# Minibinder variants against a eukaryotic HIT domain-containing protein

Target, a eukaryotic HIT domain-containing protein: MLLAGEIPSMKLTETEKLYAFLDINPLSKGHSLVIPKYHGEKLHDVPDDYLADAMVMAKKIAIATGATDYNILQVVPHVHFHVIPKPSASDEEGLVIGWPQKTGLQDELKKLCEDIKSKL

Starting minibinder: MSRLRRRIEDLHRRSRGYPLMHTLFADALGVLDDMGDTEDAEWVIATLIENYRPPYDAFIREIQ

Here is the predicted structure of the unmutated complex.
């Protein structure tokens, strides 16, 4: 047992807009979390300046881990970003995505493309 | 008001046999030290807990 200051923390850094931790249940060495200091259930609820800072911080952390390749993910509510270093240069599997790919129909793709463009 | 802090301190103390949870609550206490007991701090802590929801829920059940 340790005295004052003995509580181990996996804090990596803090900025005005962000908090970052090492993931204590990692997928790979250096797996980290970047958490906006903003109450956002969904990504689109978080202000752009927080998101911009988060992506920059994710890059900084990835570089600090020594990884040459890595993934950045946001998947679930309570917006935060995972920085996941590639486990080794020889990993050919990569991060597995469970949703099957489908071949898009050209007419449907064109229609969807125009629809999305009109809303940007 | 320090109701959240007292709760986290209690959970941290009671998690000494559970290394993952002990670290989680140490991180949460660090957030409170840095940001105070603010709505933003509560959200950062809630986000941490959500990232580890299954072992967190299991731990809470064990100590109740």

All structures and binding outcomes here are computed predictions, not measurements.

1. Against the target, the L24E variant is predicted to perform far worse than the baseline, here the starting design. Binder L24, in helix 2, only grazes target I24, and with glutamate there the binder cannot be placed reliably. A charge beside a hydrophobic residue is a plausible cause, as is poorer packing within the binder.

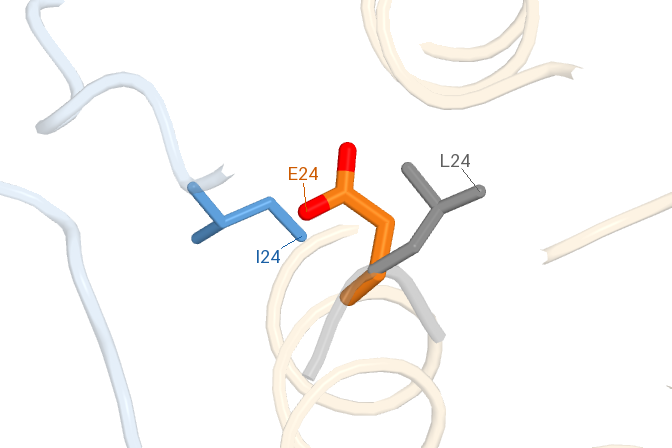
L24E beside target I24, with the old side chain in gray, the new one in orange and the target in blue. Only one of the repeated predictions is pictured each time, with dashes for its possible hydrogen bonds; the text counts only contacts that most of the models share.

2. The L20G+D34Y+D40M+N51K variant, set against the baseline, is a far weaker binder in the prediction. In the baseline, binder L20 rests on target I24, D34 pairs with target K11 and hydrogen-bonds to Y19, and N51 hydrogen-bonds to target D23, H80 and H82. Binder D40 makes little contact. No dependable complex emerges, and the loss cannot be assigned to any one replacement.

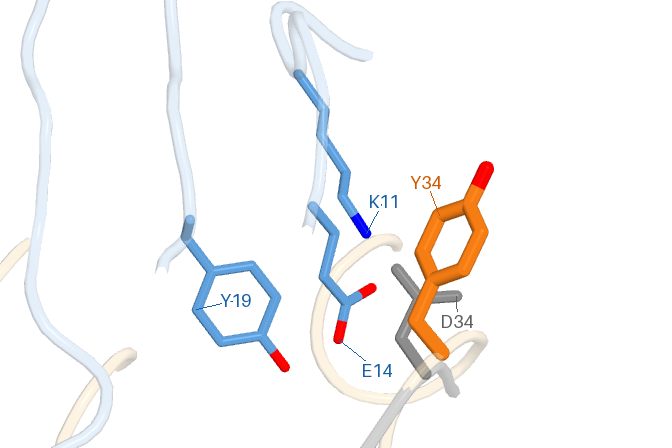
D34Y with target K11, E14 and Y19.

3. The D27N variant is a keeper, predicted to bind the target better. Both side chains at this helix 2 position hydrogen-bond to target S9 and the M10 backbone and lie against target F21, so the neutral amide may do the same job without the cost of burying a charge. Among other shifts, binder D40 gains a hydrogen bond to target H39, while binder N51 loses its bond to target D23. D27N enters the baseline.

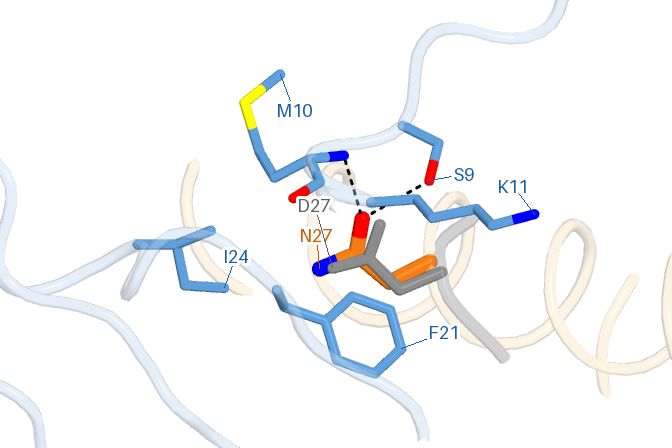
D27N with target S9, M10, K11, F21 and I24.

4. What N51H does, basically, is leave predicted binding as it was. Histidine at this helix 3 position keeps the packing against target L33 and H80 and the hydrogen bond to H80, and trades a bond to target H82 for one to D23. The exchange appears even, and the baseline keeps asparagine.

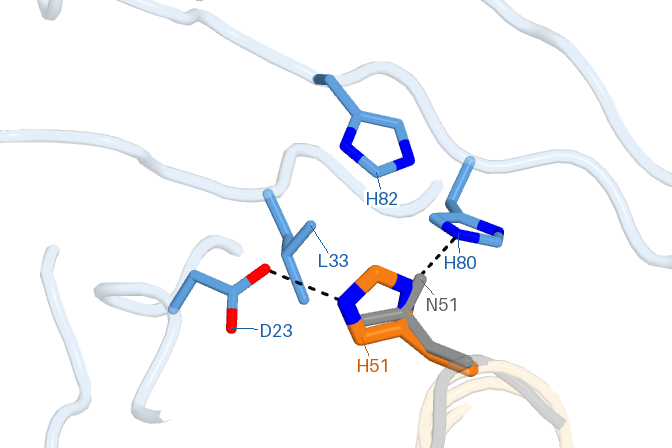
N51H with target D23, L33, H80 and H82.

5. Against the target, the A46L variant is expected to perform on par with the baseline. Alanine and leucine both just brush target H78 from helix 3, so the extra bulk adds no real packing. Binder N27 loses its hydrogen bond to target S9 at no evident cost. The baseline is unchanged.

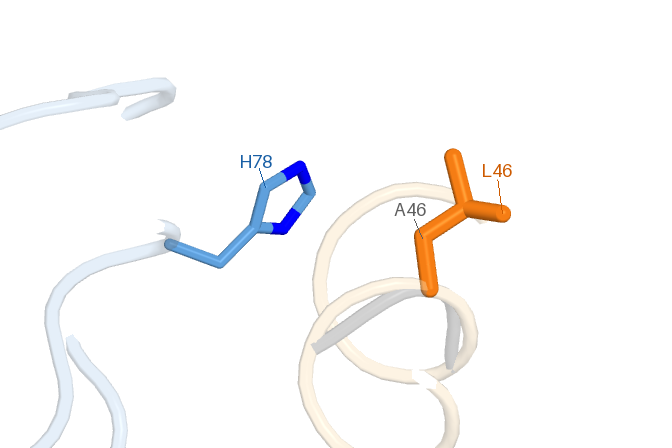
A46L beside target H78.

6. The L48Q variant, set against the baseline, is modelled as a weaker binder. Binder L48, in helix 3, lies across target strand residues F21 and I35, whereas glutamine keeps only the F21 contact. A polar amide is probably a poor match for this hydrophobic patch.

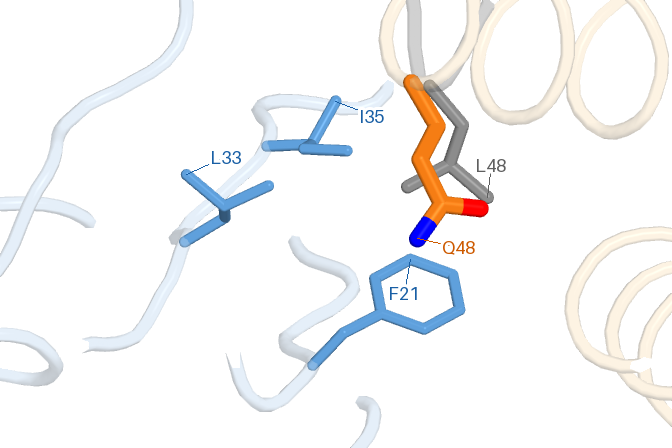
L48Q with target F21, L33 and I35.

7. The E50S variant brings no predicted gain and no loss. Binder E50, in helix 3, leans on target H78, while the shorter serine only skims target P77 and H78. That packing seems to contribute little, and the baseline keeps glutamate.

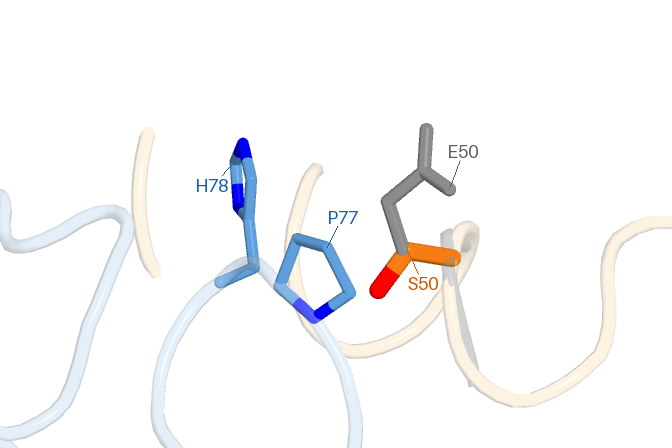
E50S with target P77 and H78.

8. What A26Q+D34Q+D40Q+E50D does is reduce predicted binding. Binder Q26 gains packing against target I7, and D50 a hydrogen bond to target H78. However, the salt bridge from position 34 to target K11 becomes a plain hydrogen bond, position 40 loses its bond to target H39, and binder W43 lets go of target G40 and the Y38 backbone. These losses may outweigh the gains, though no replacement is isolated.

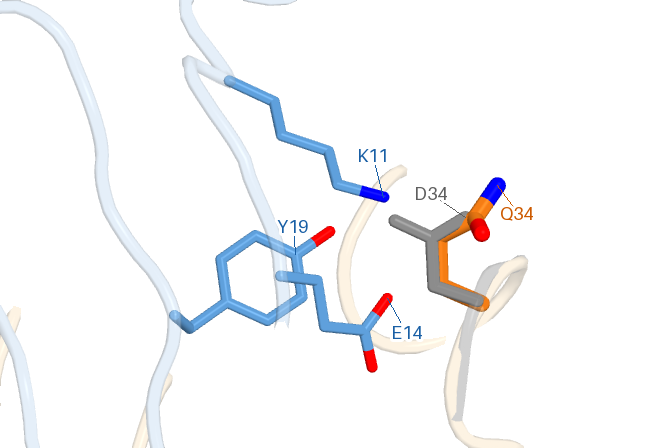
D34Q with target K11, E14 and Y19.

9. Against the target, the N51D variant performs far worse than the baseline in the prediction. Aspartate keeps the hydrogen bond to target H80 but loses target H82 and L33, and it puts a negative charge close to target D23. Since aspartate and asparagine are nearly the same shape, repulsion and the loss of a hydrogen-bond donor are the likely causes. Binder L20 and N27 also lose contacts.

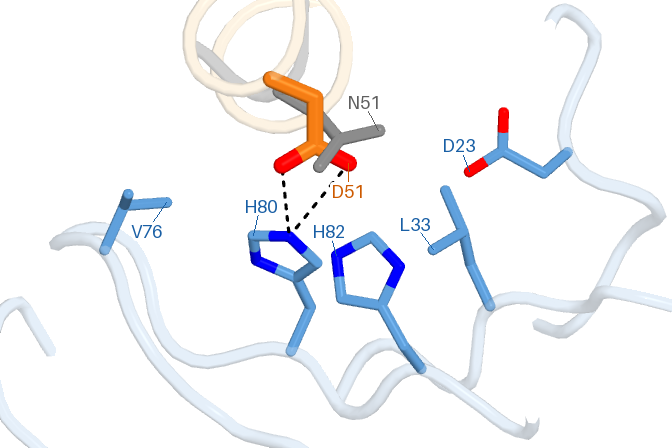
N51D with target D23, L33, V76, H80 and H82.

10. The N27F+G30S+D34S+W43K variant, set against the baseline, is computed to be a far weaker binder. It removes the amide that bonds to target S9 and M10, the charge that pairs with target K11, and the tryptophan that lies against target H39, G40 and H78. Binder G30 has only a glancing contact with target Y19. The variant has no trustworthy bound structure, and the effects cannot be separated.

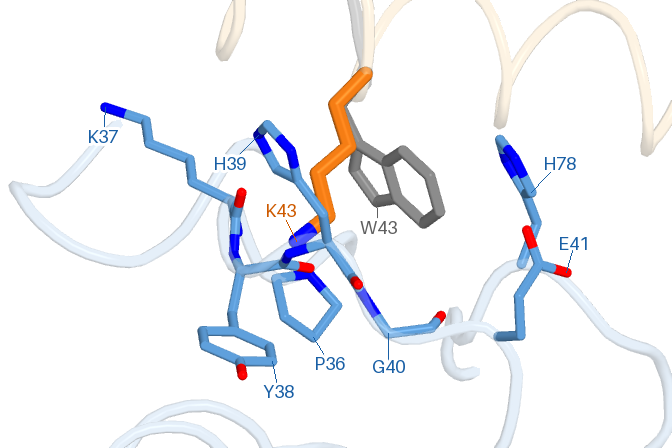
W43K, laid onto the baseline's pose, with target P36, K37, Y38, H39, G40, E41 and H78.

11. The L48H variant is one to drop, expected to bind the target far worse. Like glutamine, histidine keeps target F21 and loses I35. Here the binder also shifts on the target, and its N51 no longer packs against target L33 and H80. Both results suggest that position 48 needs a nonpolar side chain, with a rigid polar ring perhaps harder to fit than a flexible amide.

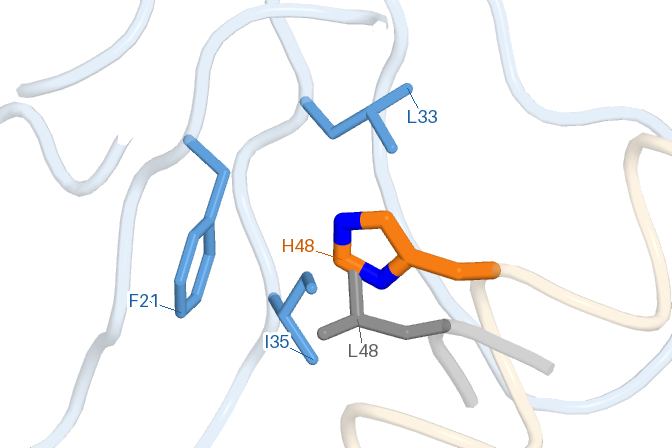
L48H with target F21, L33 and I35.

12. In effect, L29Q leaves modelled binding where it was. Neither residue at this helix 2 position makes lasting contact with the target. The bond from binder N27 to target S9 again disappears without a clear penalty, and the baseline keeps leucine.

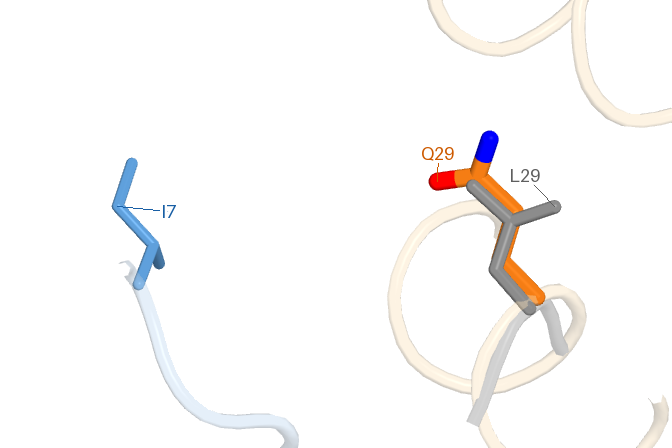
L29Q with target I7.

13. Against the target, the E9R+A46L+N51H+P55E variant is predicted to perform better than the baseline. Binder E55, in helix 3, makes a hydrogen bond to target N25 that proline cannot, and H51 bonds to target D23 and H80. Binder R9, in helix 1, stays off the interface, and L46 only grazes target H78. A46L and N51H are each neutral alone, which makes the E55 bond a plausible contributor, but E9R or a joint effect could also account for the gain. All four replacements enter the baseline.

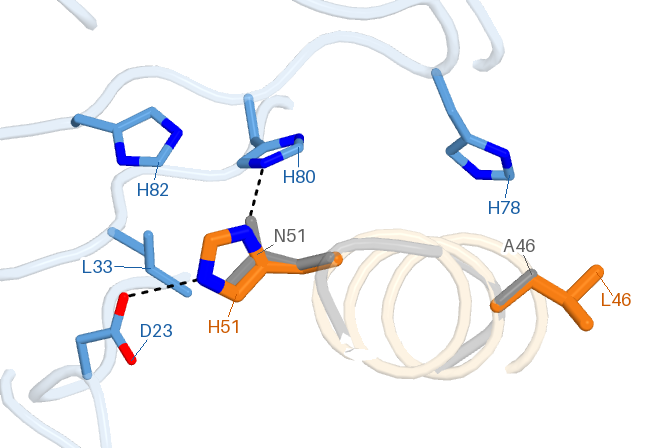
N51H and A46L with target D23, L33, H78, H80 and H82.

14. The V44P variant, set against the new baseline, is a far weaker binder in the model. Binder V44 nestles among target Y19, F21 and I35, whereas proline hardly reaches I35. Proline also lacks the backbone NH that a helix relies on and may distort helix 3. This would explain why binder D40 and W43 lose their hydrogen bonds to target H39 and the Y38 backbone.

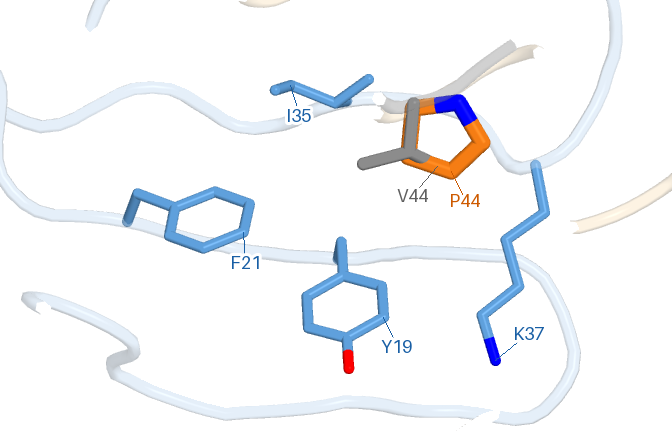
V44P with target Y19, F21, I35 and K37.

15. The H51M variant is dropped, with far worse predicted binding. Methionine still packs against target L33 and H80 but gives up the hydrogen bonds to target D23 and H80, and binder E55 loses its bond to target N25. Filling the space is apparently not enough. Taken with N51H and N51D, this points to a need for a polar side chain that can donate a hydrogen bond and carries no negative charge.

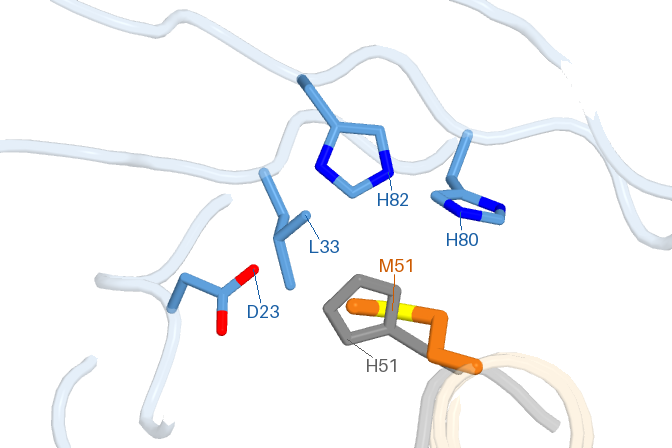
H51M with target D23, L33, H80 and H82.

16. What A28L does, basically, is boost predicted binding. Neither residue holds a contact with the target, so the effect seems indirect, perhaps through a change in how helix 2 sits. Binder L24 now packs against target I24, A26 against target I7, and N27 hydrogen-bonds to the backbone of target P8, although binder V31 and V44 lose their packing against target F21. A28L enters the baseline.

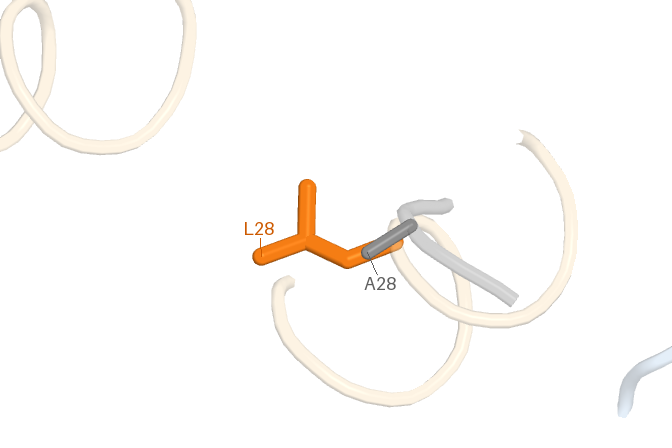
A28L, with no target residue close enough to be drawn.

17. Against the target, the L20Y variant is expected to perform far worse than the baseline. Binder L20, in helix 2, sits against target I24, while tyrosine only skims target I24 and N25. Binder H22, L24 and N27 also lose contacts with target I7, I24 and P8, respectively. The larger ring probably fits poorly and unsettles this stretch of helix.

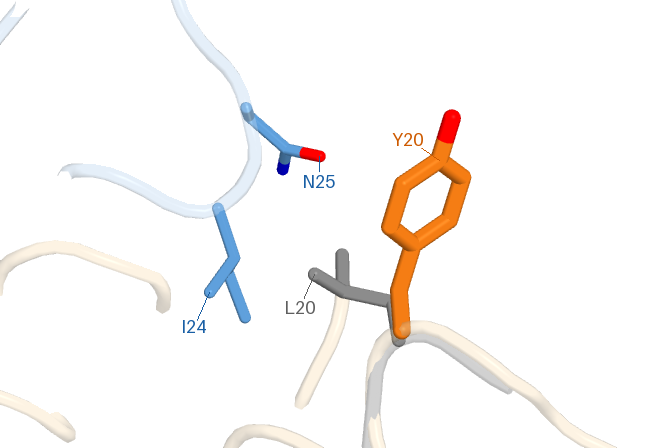
L20Y with target I24 and N25.

18. The Y52F variant, set against the baseline, is predicted to be a far weaker binder. Binder Y52, in helix 3, hydrogen-bonds to target D23 and the backbone of I24. Phenylalanine lies against target I24 but makes neither bond. The two side chains differ only by a hydroxyl, so those bonds very likely matter.

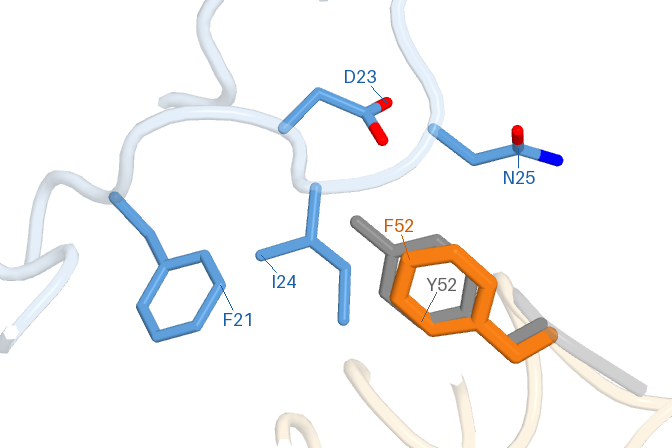
Y52F with target F21, D23, I24 and N25.

19. The A26Q+N27F+W43H+H51T variant is dropped, as it is computed to bind far worse. In the baseline, binder A26 touches target I7, N27 bonds to the target backbone at P8 and M10, W43 bonds to it at Y38, and H51 bonds to target D23 and H80. With all four replaced, no reliable binding mode is found, and the share of each is unknown.

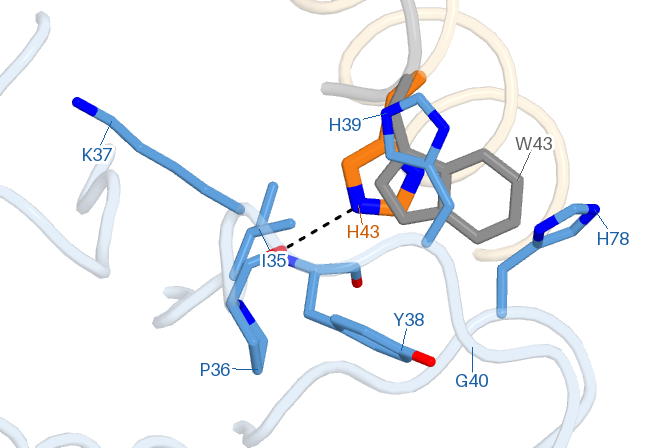
W43H with target I35, P36, K37, Y38, H39, G40 and H78.

The best design is variant 16, which carries E9R+D27N+A28L+A46L+N51H+P55E. It is predicted to bind far better than the starting design, and its interface is modelled with confidence.

Final sequence: MSRLRRRIRDLHRRSRGYPLMHTLFANLLGVLDDMGDTEDAEWVILTLIEHYRPEYDAFIREIQ

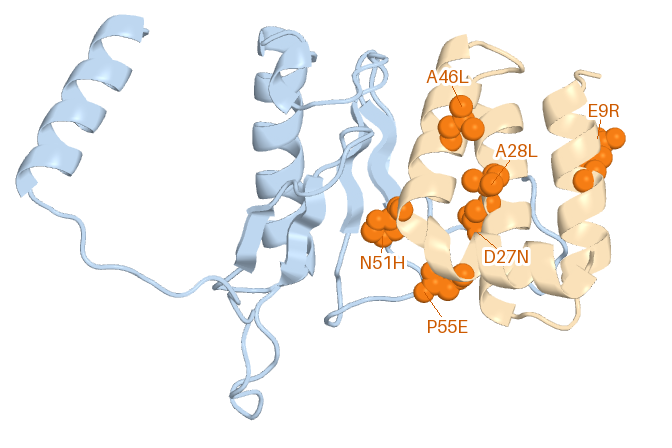
The whole final complex, with the target in pale blue, the binder in pale orange and the side chains that differ from the start as orange spheres.

The predictions favor a binder whose helices 2 and 3 cover the target's hydrophobic surface with well-fitting aliphatic side chains: valine at 44 and leucine at 48 over target Y19, F21 and I35, and leucines at 20 and 24 against target I24. Around these they favor specific hydrogen-bonding groups: asparagine at 27 for the target backbone at P8 and M10, histidine or asparagine at 51 beside target D23 and H80, and tyrosine at 52 for target D23 and the I24 backbone. Leucine at 28 helps without contacting the target. Binder D34, W43 and E55 look worth keeping, though they are changed only alongside other positions, while positions 29, 46 and 50 tolerate the single replacements tried.

The predictions disfavor a negative charge at binder position 24 or 51, a polar residue at 48, proline at 44, tyrosine at 20, and side chains at 51 or 52 that fill the space but give up the hydrogen bonds.